User: The target is a DUF465 domain-containing protein from Gammaproteobacteria.

Target sequence: MFEQDEEIVESLLDNNKNFRRLYNKHCQLKSKVKEANEGSVMIDNLYLEELKKEKLYIKDRLSVIIEDYRHTHT

Starting antibody Fv, with heavy (HC) and light (LC) chains each numbered sequentially: VH: EVQLVESGGGLVKPGGSLKLSCAASGFNFKLYEFSWVRQTPEKRLEWVATIMAMTGTTYYPDSVKGRFTISRDNAKNSLYLQMSSLRSEDTAMYYCARFDLSASSDEWVYYWGQGTSVTVSS VL: EIVLTQSPALMAASPGEKVTITCSVSLSDDLTYFFWYQQKSETSPKPWIYGGSNLASGVPVRFSGSGSGTSYSLTISSMEAEDAATYYCQQHYLPYQTFGGGTKLEIK

Here is the predicted structure of the unmutated complex.
């Protein structure tokens, strides 16, 4: 997902509290979606769709912040 | 200079439809997340829709879900709100709002347009 | 759903008085963003305080924000005539946004 921007992500995690909060939530949601897809955890399909939508929401915002960093730091 | 200008408001009967527009200028439109927020005659503020910058994914509260559709045209620097099955409780001033996300500061805020008025009345 | 309760709905203050407006949040999550807006008549709301305590660009230093979790305050250390306006609190939690009912602040 963000492997191409590893240095930017590391800098943002160290220096931007709001980015860190969003990034940590993204990782949490990614893990929850993975468990639902692979494990024997019984989860309502509507709830799983809401988790996937939250994950997309956060990914979009993370991408916007990374793009802003790139424009201001060349 | 950043500008957001709403238009398309008016008087409409219950059950009717209306499409609002928000013309944007002074910034790179395609890189921003937008919302529609309305202010009722009682001066209450209510969120009605969001569209994301990169994915274009949309979100709505239950009160308008299925009746309102937010959309964007990045080529025209324009945001839209298609409203259908309108009710008297949808009467409000409708604002478009840009959400500023910054890598270099923690000032994450909404900037609002001037608003366009919608009246739903028989 | 998350409910924001602002208090008081209406108040007046003389020049130089300290003003405090409160906003209570029914549920707290460390992923929420908390804001205050100032709105004067015939204009759109303007960003005033973000992150609960940080002044938006151009906001006078006599304003301050405080609070965390379920309780937030906006304070004016010394009321000025230009501060008469309606103030709204807002919380923003993935992807939902909720506003308080507003506090109309008048000058005596």
């Amino acid at each position: 997902m963000f492997e191409q921007d590893e240095e930017i992500v590391e800098s943002l995690l160290d220096n931007n509290k709001n980015f860190r909060r969003l990034y940590n939530k993204h990782c949490q949601l990614k893990s929850k979606v993975k468990e639902a897809n692979e494990g024997s955890v019984m989860i309502d399909n509507l709830y799983l769709e809401e988790l996937k939508k939250e994950k997309l929401y956060i990914k979009d915002r993370l991408s916007v912040i990374i793009e802003d960093y790139r424009h201001t730091h060349t | 200079e950043v500008q957001l200008v709403e238009s398309g408001g008016g008087l409409v009967k219950p059950g009717g439809s209306l499409k609002l527009s928000c013309a944007a200028s002074g910034f790179n439109f395609k890189l921003y997340e937008f919302s529609w927020v309305r202010q009722t005659p009682e001066k209450r503020l209510e969120w009605v829709a969001t569209i994301m910058a990169m994915t274009g994914t949309t979100y709505y509260p239950d009160s308008v879900k299925g009746r309102f559709t937010i959309s964007r045209d990045n080529a025209k620097n324009s945001l839209y709100l298609q409203m259908s099955s309108l009710r008297s409780e949808d009467t409000a001033m409708y604002y478009c709002a840009r959400f500023d996300l910054s890598a270099s500061s923690d000032e994450w805020v909404y900037y609002w347009g001037q608003g366009t008025s919608v009246t739903v009345s028989s | 759903e998350i409910v924001l309760t602002q208090s008081p709905a209406l108040m007046a203050a003389s020049p130089g008085e300290k003003v405090t407006i409160t906003c209570s949040v029914s549920l707290s999550d460390d992923l929420t963003y908390f804001f205050w807006y100032q709105q004067k008549s015939e204009t759109s709301p303007k960003p005033w305080i973000y992150g609960g305590s940080n002044l938006a660009s151009g906001v006078p230093v006599r304003f301050s924000g405080s609070g965390s979790g379920t309780s937030y305050s906006l304070t004016i250390s010394s009321m000025e005539a230009e501060d008469a306006a309606t103030y709204y609190c807002q919380q923003h939690y993935l992807p939902y946004q909720t506003f308080g009912g507003g506090t109309k602040l008048e000058i005596k």

Expert: Every structure and outcome here reflects a computed view of the interface, not a laboratory measurement.

User: After HC A53R, how well does this antibody bind?

Expert: Probably far less well than before. HC A53, in CDR-H2, hydrogen-bonds through its backbone to target D60, and with arginine there the complex can no longer be placed reliably. The long side chain may not fit where a methyl group does. The starting design remains the baseline.

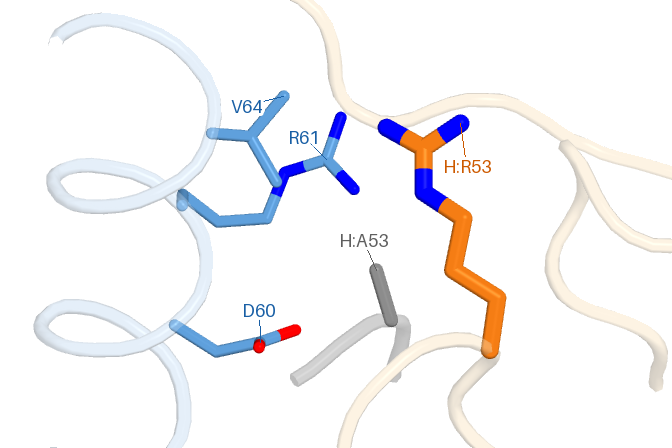
HC A53R near target D60, R61 and V64, with the old side chain gray, the new one orange and target residues blue. Dashes in these pictures mark polar contacts in a single prediction; the description keeps to bonds found in a majority of the models.

User: Does the HC M52K + LC D30S variant bind more tightly than the baseline?

Expert: No, it is predicted to bind much less tightly. HC M52 rests against target Y57 and D60, while LC D30, in CDR-L1, makes a backbone hydrogen bond to target R21. The variant has no dependable binding geometry. Lysine may be repelled by nearby target R61, but either mutation could be responsible, and both are dropped.

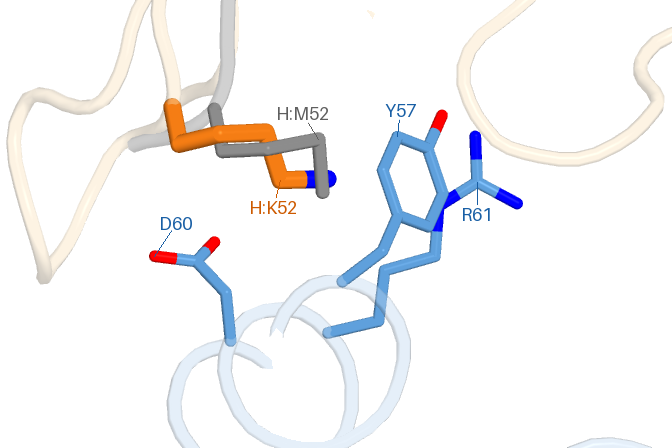
HC M52K with target Y57, D60 and R61.

User: Should HC S102E go into the affinity-maturation round?

Expert: No; it seems to undermine binding severely. The backbone of HC S102, in CDR-H3, hydrogen-bonds to target N16. With glutamate, the prediction settles on no clear arrangement. One possible reason is repulsion from target D68, which lies beside this loop.

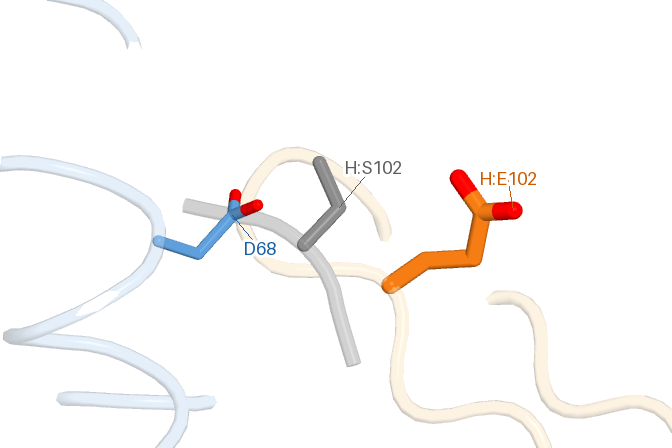
HC S102E with target D68.

User: Is the LC P95Y variant a stronger binder than the baseline?

Expert: Yes, it is predicted to be stronger. The proline, in CDR-L3, touches only target Y57, whereas tyrosine spreads across target K53, E54 and Y57. HC Y59 and LC L94 also gain hydrogen bonds to target Y57. The broader contact apparently outweighs the loss of CDR-H3 contacts with target N16, V64 and D68, and the approach of HC K65 to the like-charged target K53. LC P95Y joins the baseline.

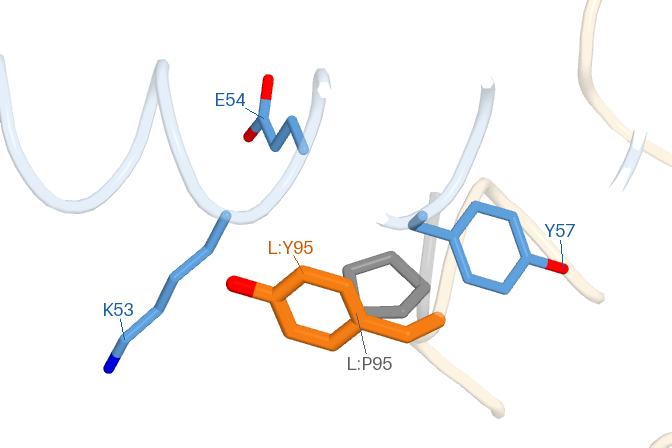
LC P95Y with target K53, E54 and Y57.

User: What happens to affinity when HC M54V is introduced?

Expert: Predicted affinity falls. HC M54 lies along the target helix over D60, S63, V64 and E67, and its backbone hydrogen-bonds to target D60. The shorter valine keeps only target S63 and V64, and HC F99 comes away from target R61. Methionine's reach seems useful here, so it stays.

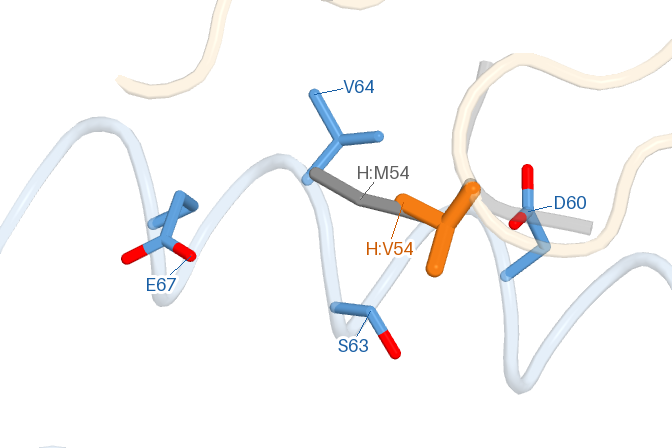
HC M54V with target D60, S63, V64 and E67.

User: Predict the direction in which HC D106L + LC Y95R shifts affinity.

Expert: Downward; affinity likely drops. In CDR-H3, HC 106 trades contact with target K17 for a backbone hydrogen bond to target N18. LC R95 forms salt bridges with target E50 and E54 and still touches Y57, but no longer covers K53. LC H92 also loses its hydrogen bond to target Y57. Exposed salt bridges may be poor payment for an aromatic ring, though the mutations' effects cannot be separated. Neither is kept.

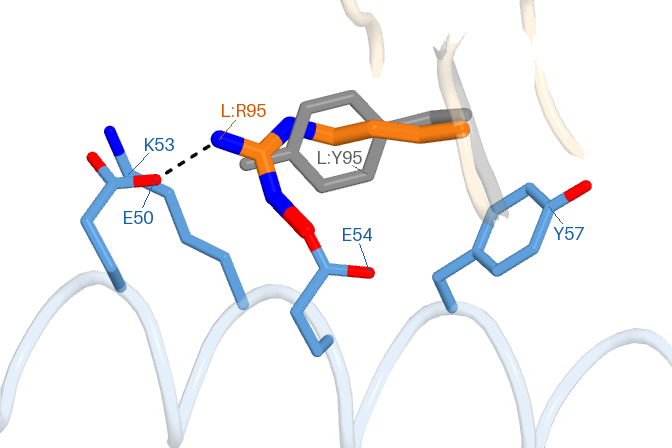
LC Y95R with target E50, K53, E54 and Y57.

User: How well does the antibody bind after HC D106H + LC Y33P?

Expert: Probably about as well as before. HC D106 leans on target K17 and LC Y33 only grazes target N18; neither replacement holds a lasting contact. HC L101 and A103 pick up contacts around target V64, D68 and Y69, which may offset the losses. The baseline is unchanged.

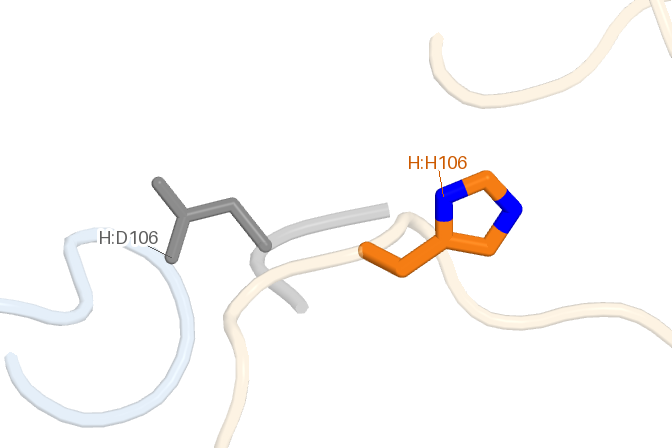
HC D106H, with the old binder laid onto the new pose and no target residue close enough to draw.

User: Does HC T55I give tighter binding than the baseline?

Expert: Yes, the prediction is for tighter binding. Isoleucine gives up threonine's side-chain hydrogen bond to target D60, but keeps the backbone bond and the packing, and extends to target K59. HC G56 adds a backbone hydrogen bond to target D60. This suggests that the loop's backbone can satisfy the aspartate, leaving the side chain free to offer nonpolar surface. HC T55I is carried forward alongside LC P95Y.

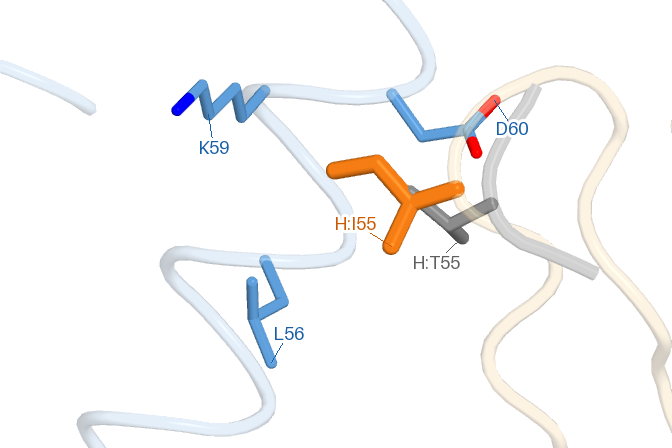
HC T55I with target L56, K59 and D60.

User: Does HC Y59I belong in the affinity-maturation round?

Expert: No; it seems to weaken binding. HC Y59, in CDR-H2, lies against target K53 and Y57 and hydrogen-bonds to their backbone. Isoleucine retains only the packing with target Y57, and HC G56 loses its bond to target D60. A short, branched side chain probably cannot span the surface that the ring covers.

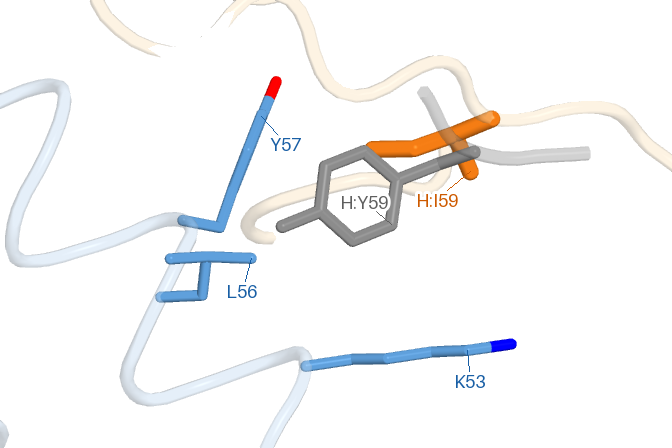
HC Y59I with target K53, L56 and Y57.

User: Would HC A103K make a stronger binder than the baseline?

Expert: No, the two are predicted to be equivalent. HC A103 makes a backbone hydrogen bond to target N16, which lysine merely brushes, and the new charge finds no salt bridge. HC S102 gains contact with target D68 and LC H92 bonds to target R61, perhaps evening things out. Alanine stays.

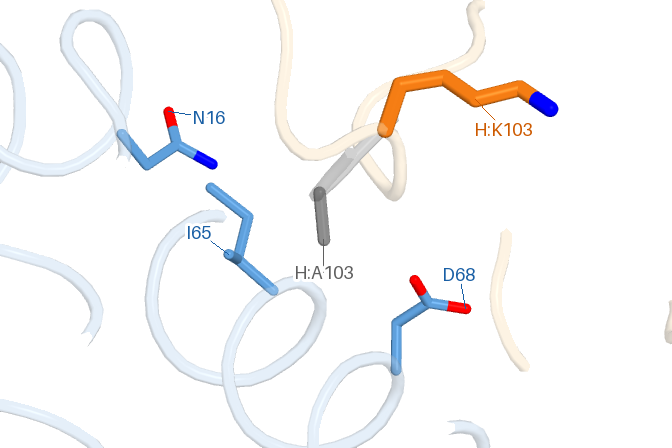
HC A103K with target N16, I65 and D68.

User: What happens to affinity with HC L31R + M52V?

Expert: Predicted affinity rises. HC L31, in CDR-H1, only skims target V64, E67 and H71, whereas arginine lies against target E67 and forms a salt bridge with D68. HC V52 keeps methionine's contacts with target Y57 and D60 but not R61, and HC G56 loses its bond to target D60. A positive charge suits that acidic patch, but no step isolates either mutation, so the credit goes to the pair. Both enter the baseline.

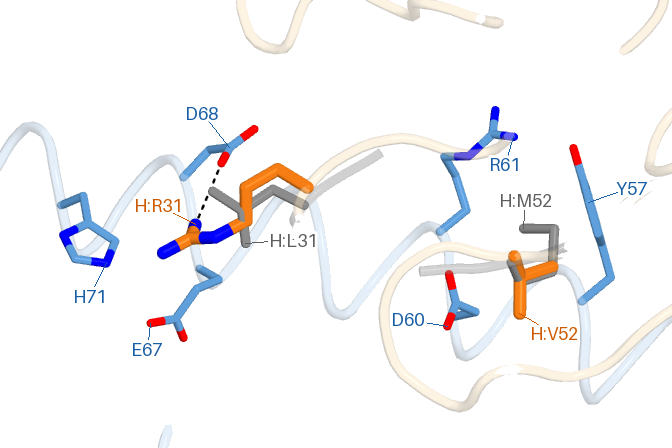
HC L31R + M52V with target Y57, D60, R61, E67, D68 and H71.

User: In which direction does LC L94F shift affinity?

Expert: Neither; affinity is likely unchanged. LC L94 sits against target E54, Y57 and I58. Phenylalanine reaches target K25 and L29 and keeps the backbone hydrogen bond to Y57, but stops packing against that residue. LC Y93 also loses its hydrogen bond to target K25. This looks like an even exchange, and leucine is retained.

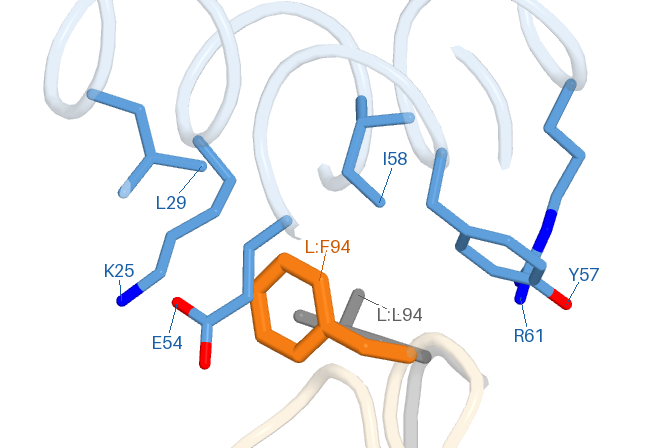
LC L94F with target K25, L29, E54, Y57, I58 and R61.

User: After LC Y96P, how well does the antibody bind?

Expert: Probably less well. LC Y96 hydrogen-bonds to target E50 and E54, while proline has no donor and only rests against E50. The antibody shifts on the target, and distant HC A53 and M54 lose their backbone bonds to target D60. The tyrosine may help hold the whole orientation, or proline may distort CDR-L3. The baseline stands.

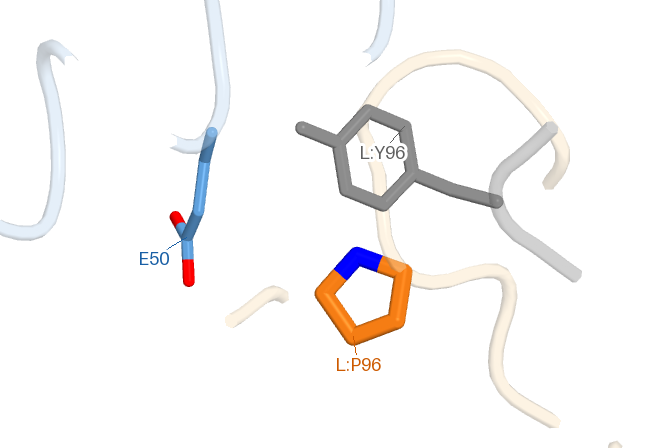
LC Y96P with target E50, the old binder laid onto the new pose.

User: Does the HC M54D variant bind more tightly than the baseline?

Expert: No, less tightly, according to the prediction. Aspartate keeps none of methionine's contacts with target D60, S63, V64 and E67, and neighboring HC A53 and I55 lose their backbone bonds to target D60. It is short, like valine, and probably also repelled by these acidic residues. It is not kept.

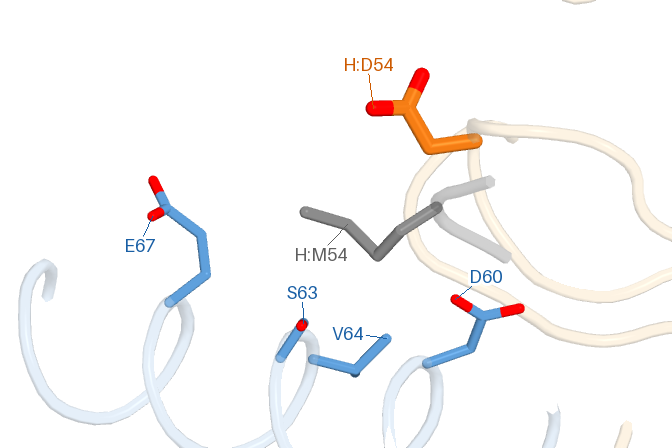
HC M54D with target D60, S63, V64 and E67.

User: Should HC L101F go into affinity maturation?

Expert: It is optional; binding seems unaffected. HC L101, in CDR-H3, makes only a glancing contact with target R61. Phenylalanine settles against target L22, R61 and I65, and HC S102 gains a backbone bond to target N18, while HC M54 loses its packing with target D60. The contacts do not explain why the added packing brings no gain. Leucine stays.

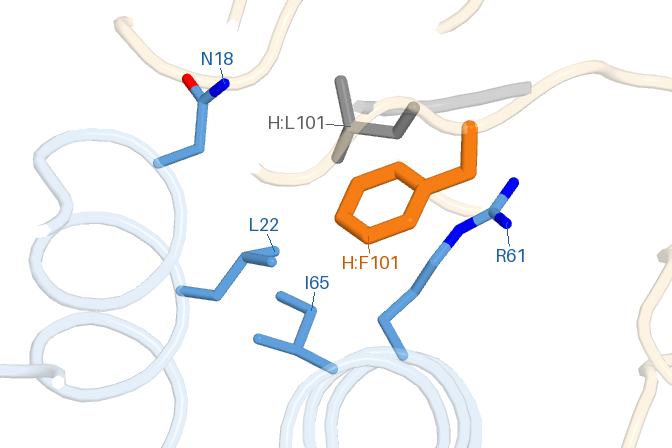
HC L101F with target N18, L22, R61 and I65.

User: Is the HC Y59F variant stronger than the baseline?

Expert: No, its predicted strength is equivalent. Removing the hydroxyl ends the hydrogen bonds to the backbone of target K53 and Y57, but the ring still lies against both. Since isoleucine fares worse here, the aromatic ring appears to matter more than the hydroxyl. The baseline keeps tyrosine.

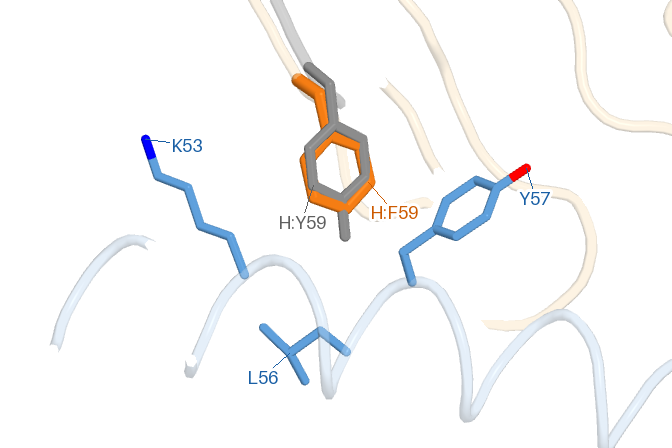
HC Y59F with target K53, L56 and Y57.

User: What happens to affinity when HC M54V + LC H92D is introduced?

Expert: Predicted affinity holds steady. HC V54 keeps its contacts with target D60 this time, but lacks methionine's reach to S63, V64 and E67. LC H92, in CDR-L3, hardly meets target Y57, whereas aspartate forms a salt bridge with target R61. That bridge may offset the valine, which fares worse alone, but the baseline has changed since that step, so this is uncertain. Neither mutation is adopted.

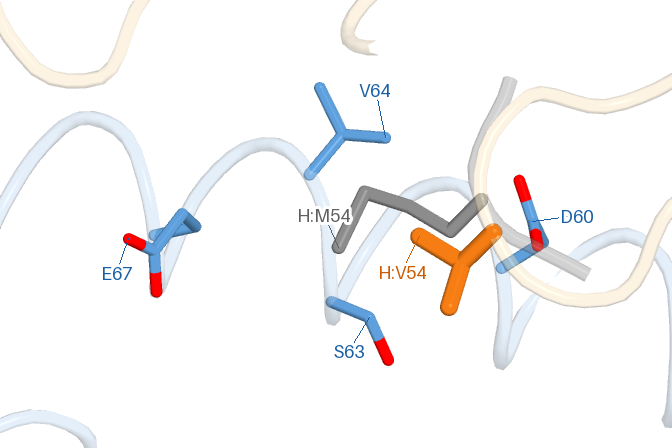
HC M54V with target D60, S63, V64 and E67.

User: Predict which way HC E33V shifts affinity.

Expert: Downward; affinity likely drops sharply. HC E33, in CDR-H1, forms a salt bridge with target R61 and both hydrogen-bonds to and packs against target Y57. Valine maintains none of this, and HC R31 and M54 lose packing with target E67 and D60, respectively. The glutamate appears to be a central anchor, and it stays.

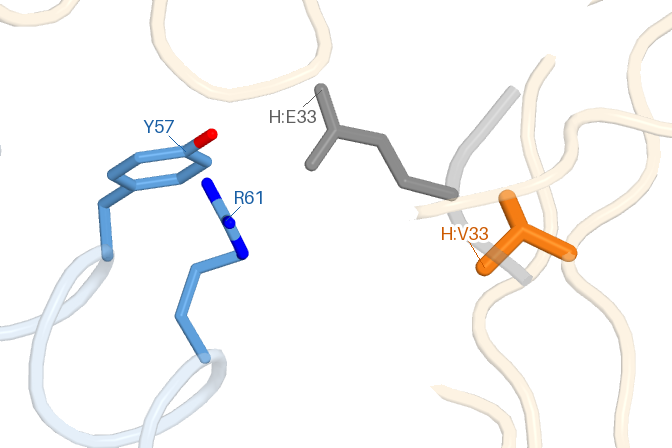
HC E33V with target Y57 and R61.

User: Which design is best overall?

Expert: It is the one carrying HC L31R + M52V + T55I and LC P95Y. It is predicted to bind far better than the starting design, with moderate confidence in the modelled interface.

Its sequence: VH: EVQLVESGGGLVKPGGSLKLSCAASGFNFKRYEFSWVRQTPEKRLEWVATIVAMIGTTYYPDSVKGRFTISRDNAKNSLYLQMSSLRSEDTAMYYCARFDLSASSDEWVYYWGQGTSVTVSS VL: EIVLTQSPALMAASPGEKVTITCSVSLSDDLTYFFWYQQKSETSPKPWIYGGSNLASGVPVRFSGSGSGTSYSLTISSMEAEDAATYYCQQHYLYYQTFGGGTKLEIK

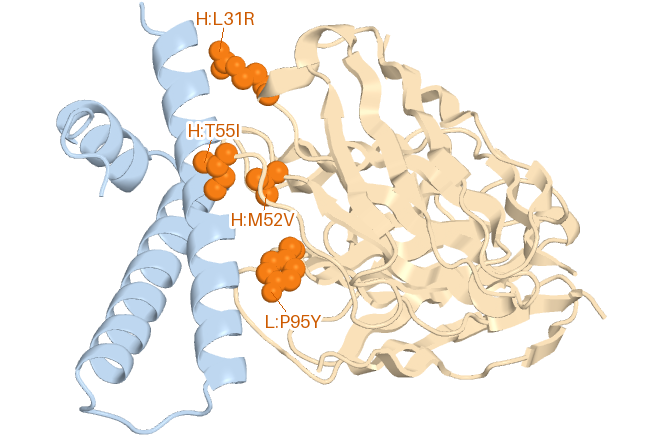
The whole final complex, with the target pale blue, the binder pale orange and side chains that differ from the start as orange spheres.

User: What does this target want from a binder?

Expert: The predictions favor a binder that follows the target helix from E50 to D68. At the center, target Y57 and R61 call for an acidic partner at HC 33. Target D60 is held by the backbone of HC 53 to 55, where the favored side chains are a small alanine, a long methionine and a nonpolar isoleucine, in that order.

Around target E50, K53, E54 and Y57, the predictions favor aromatic rings: tyrosine at LC 95 and 96, and tyrosine or phenylalanine at HC 59, with leucine or phenylalanine at LC 94. At the other end, arginine at HC 31 complements target E67 and D68, although its support comes only in combination with valine at HC 52.

They disfavor removing the HC 33 carboxylate, putting arginine at HC 53, placing acids at HC 54 or 102, and replacing the rings at HC 59 or LC 96 with isoleucine or proline, respectively. Extra bulk at HC 101, HC 103 or LC 94 is tolerated, but brings no predicted gain in binding.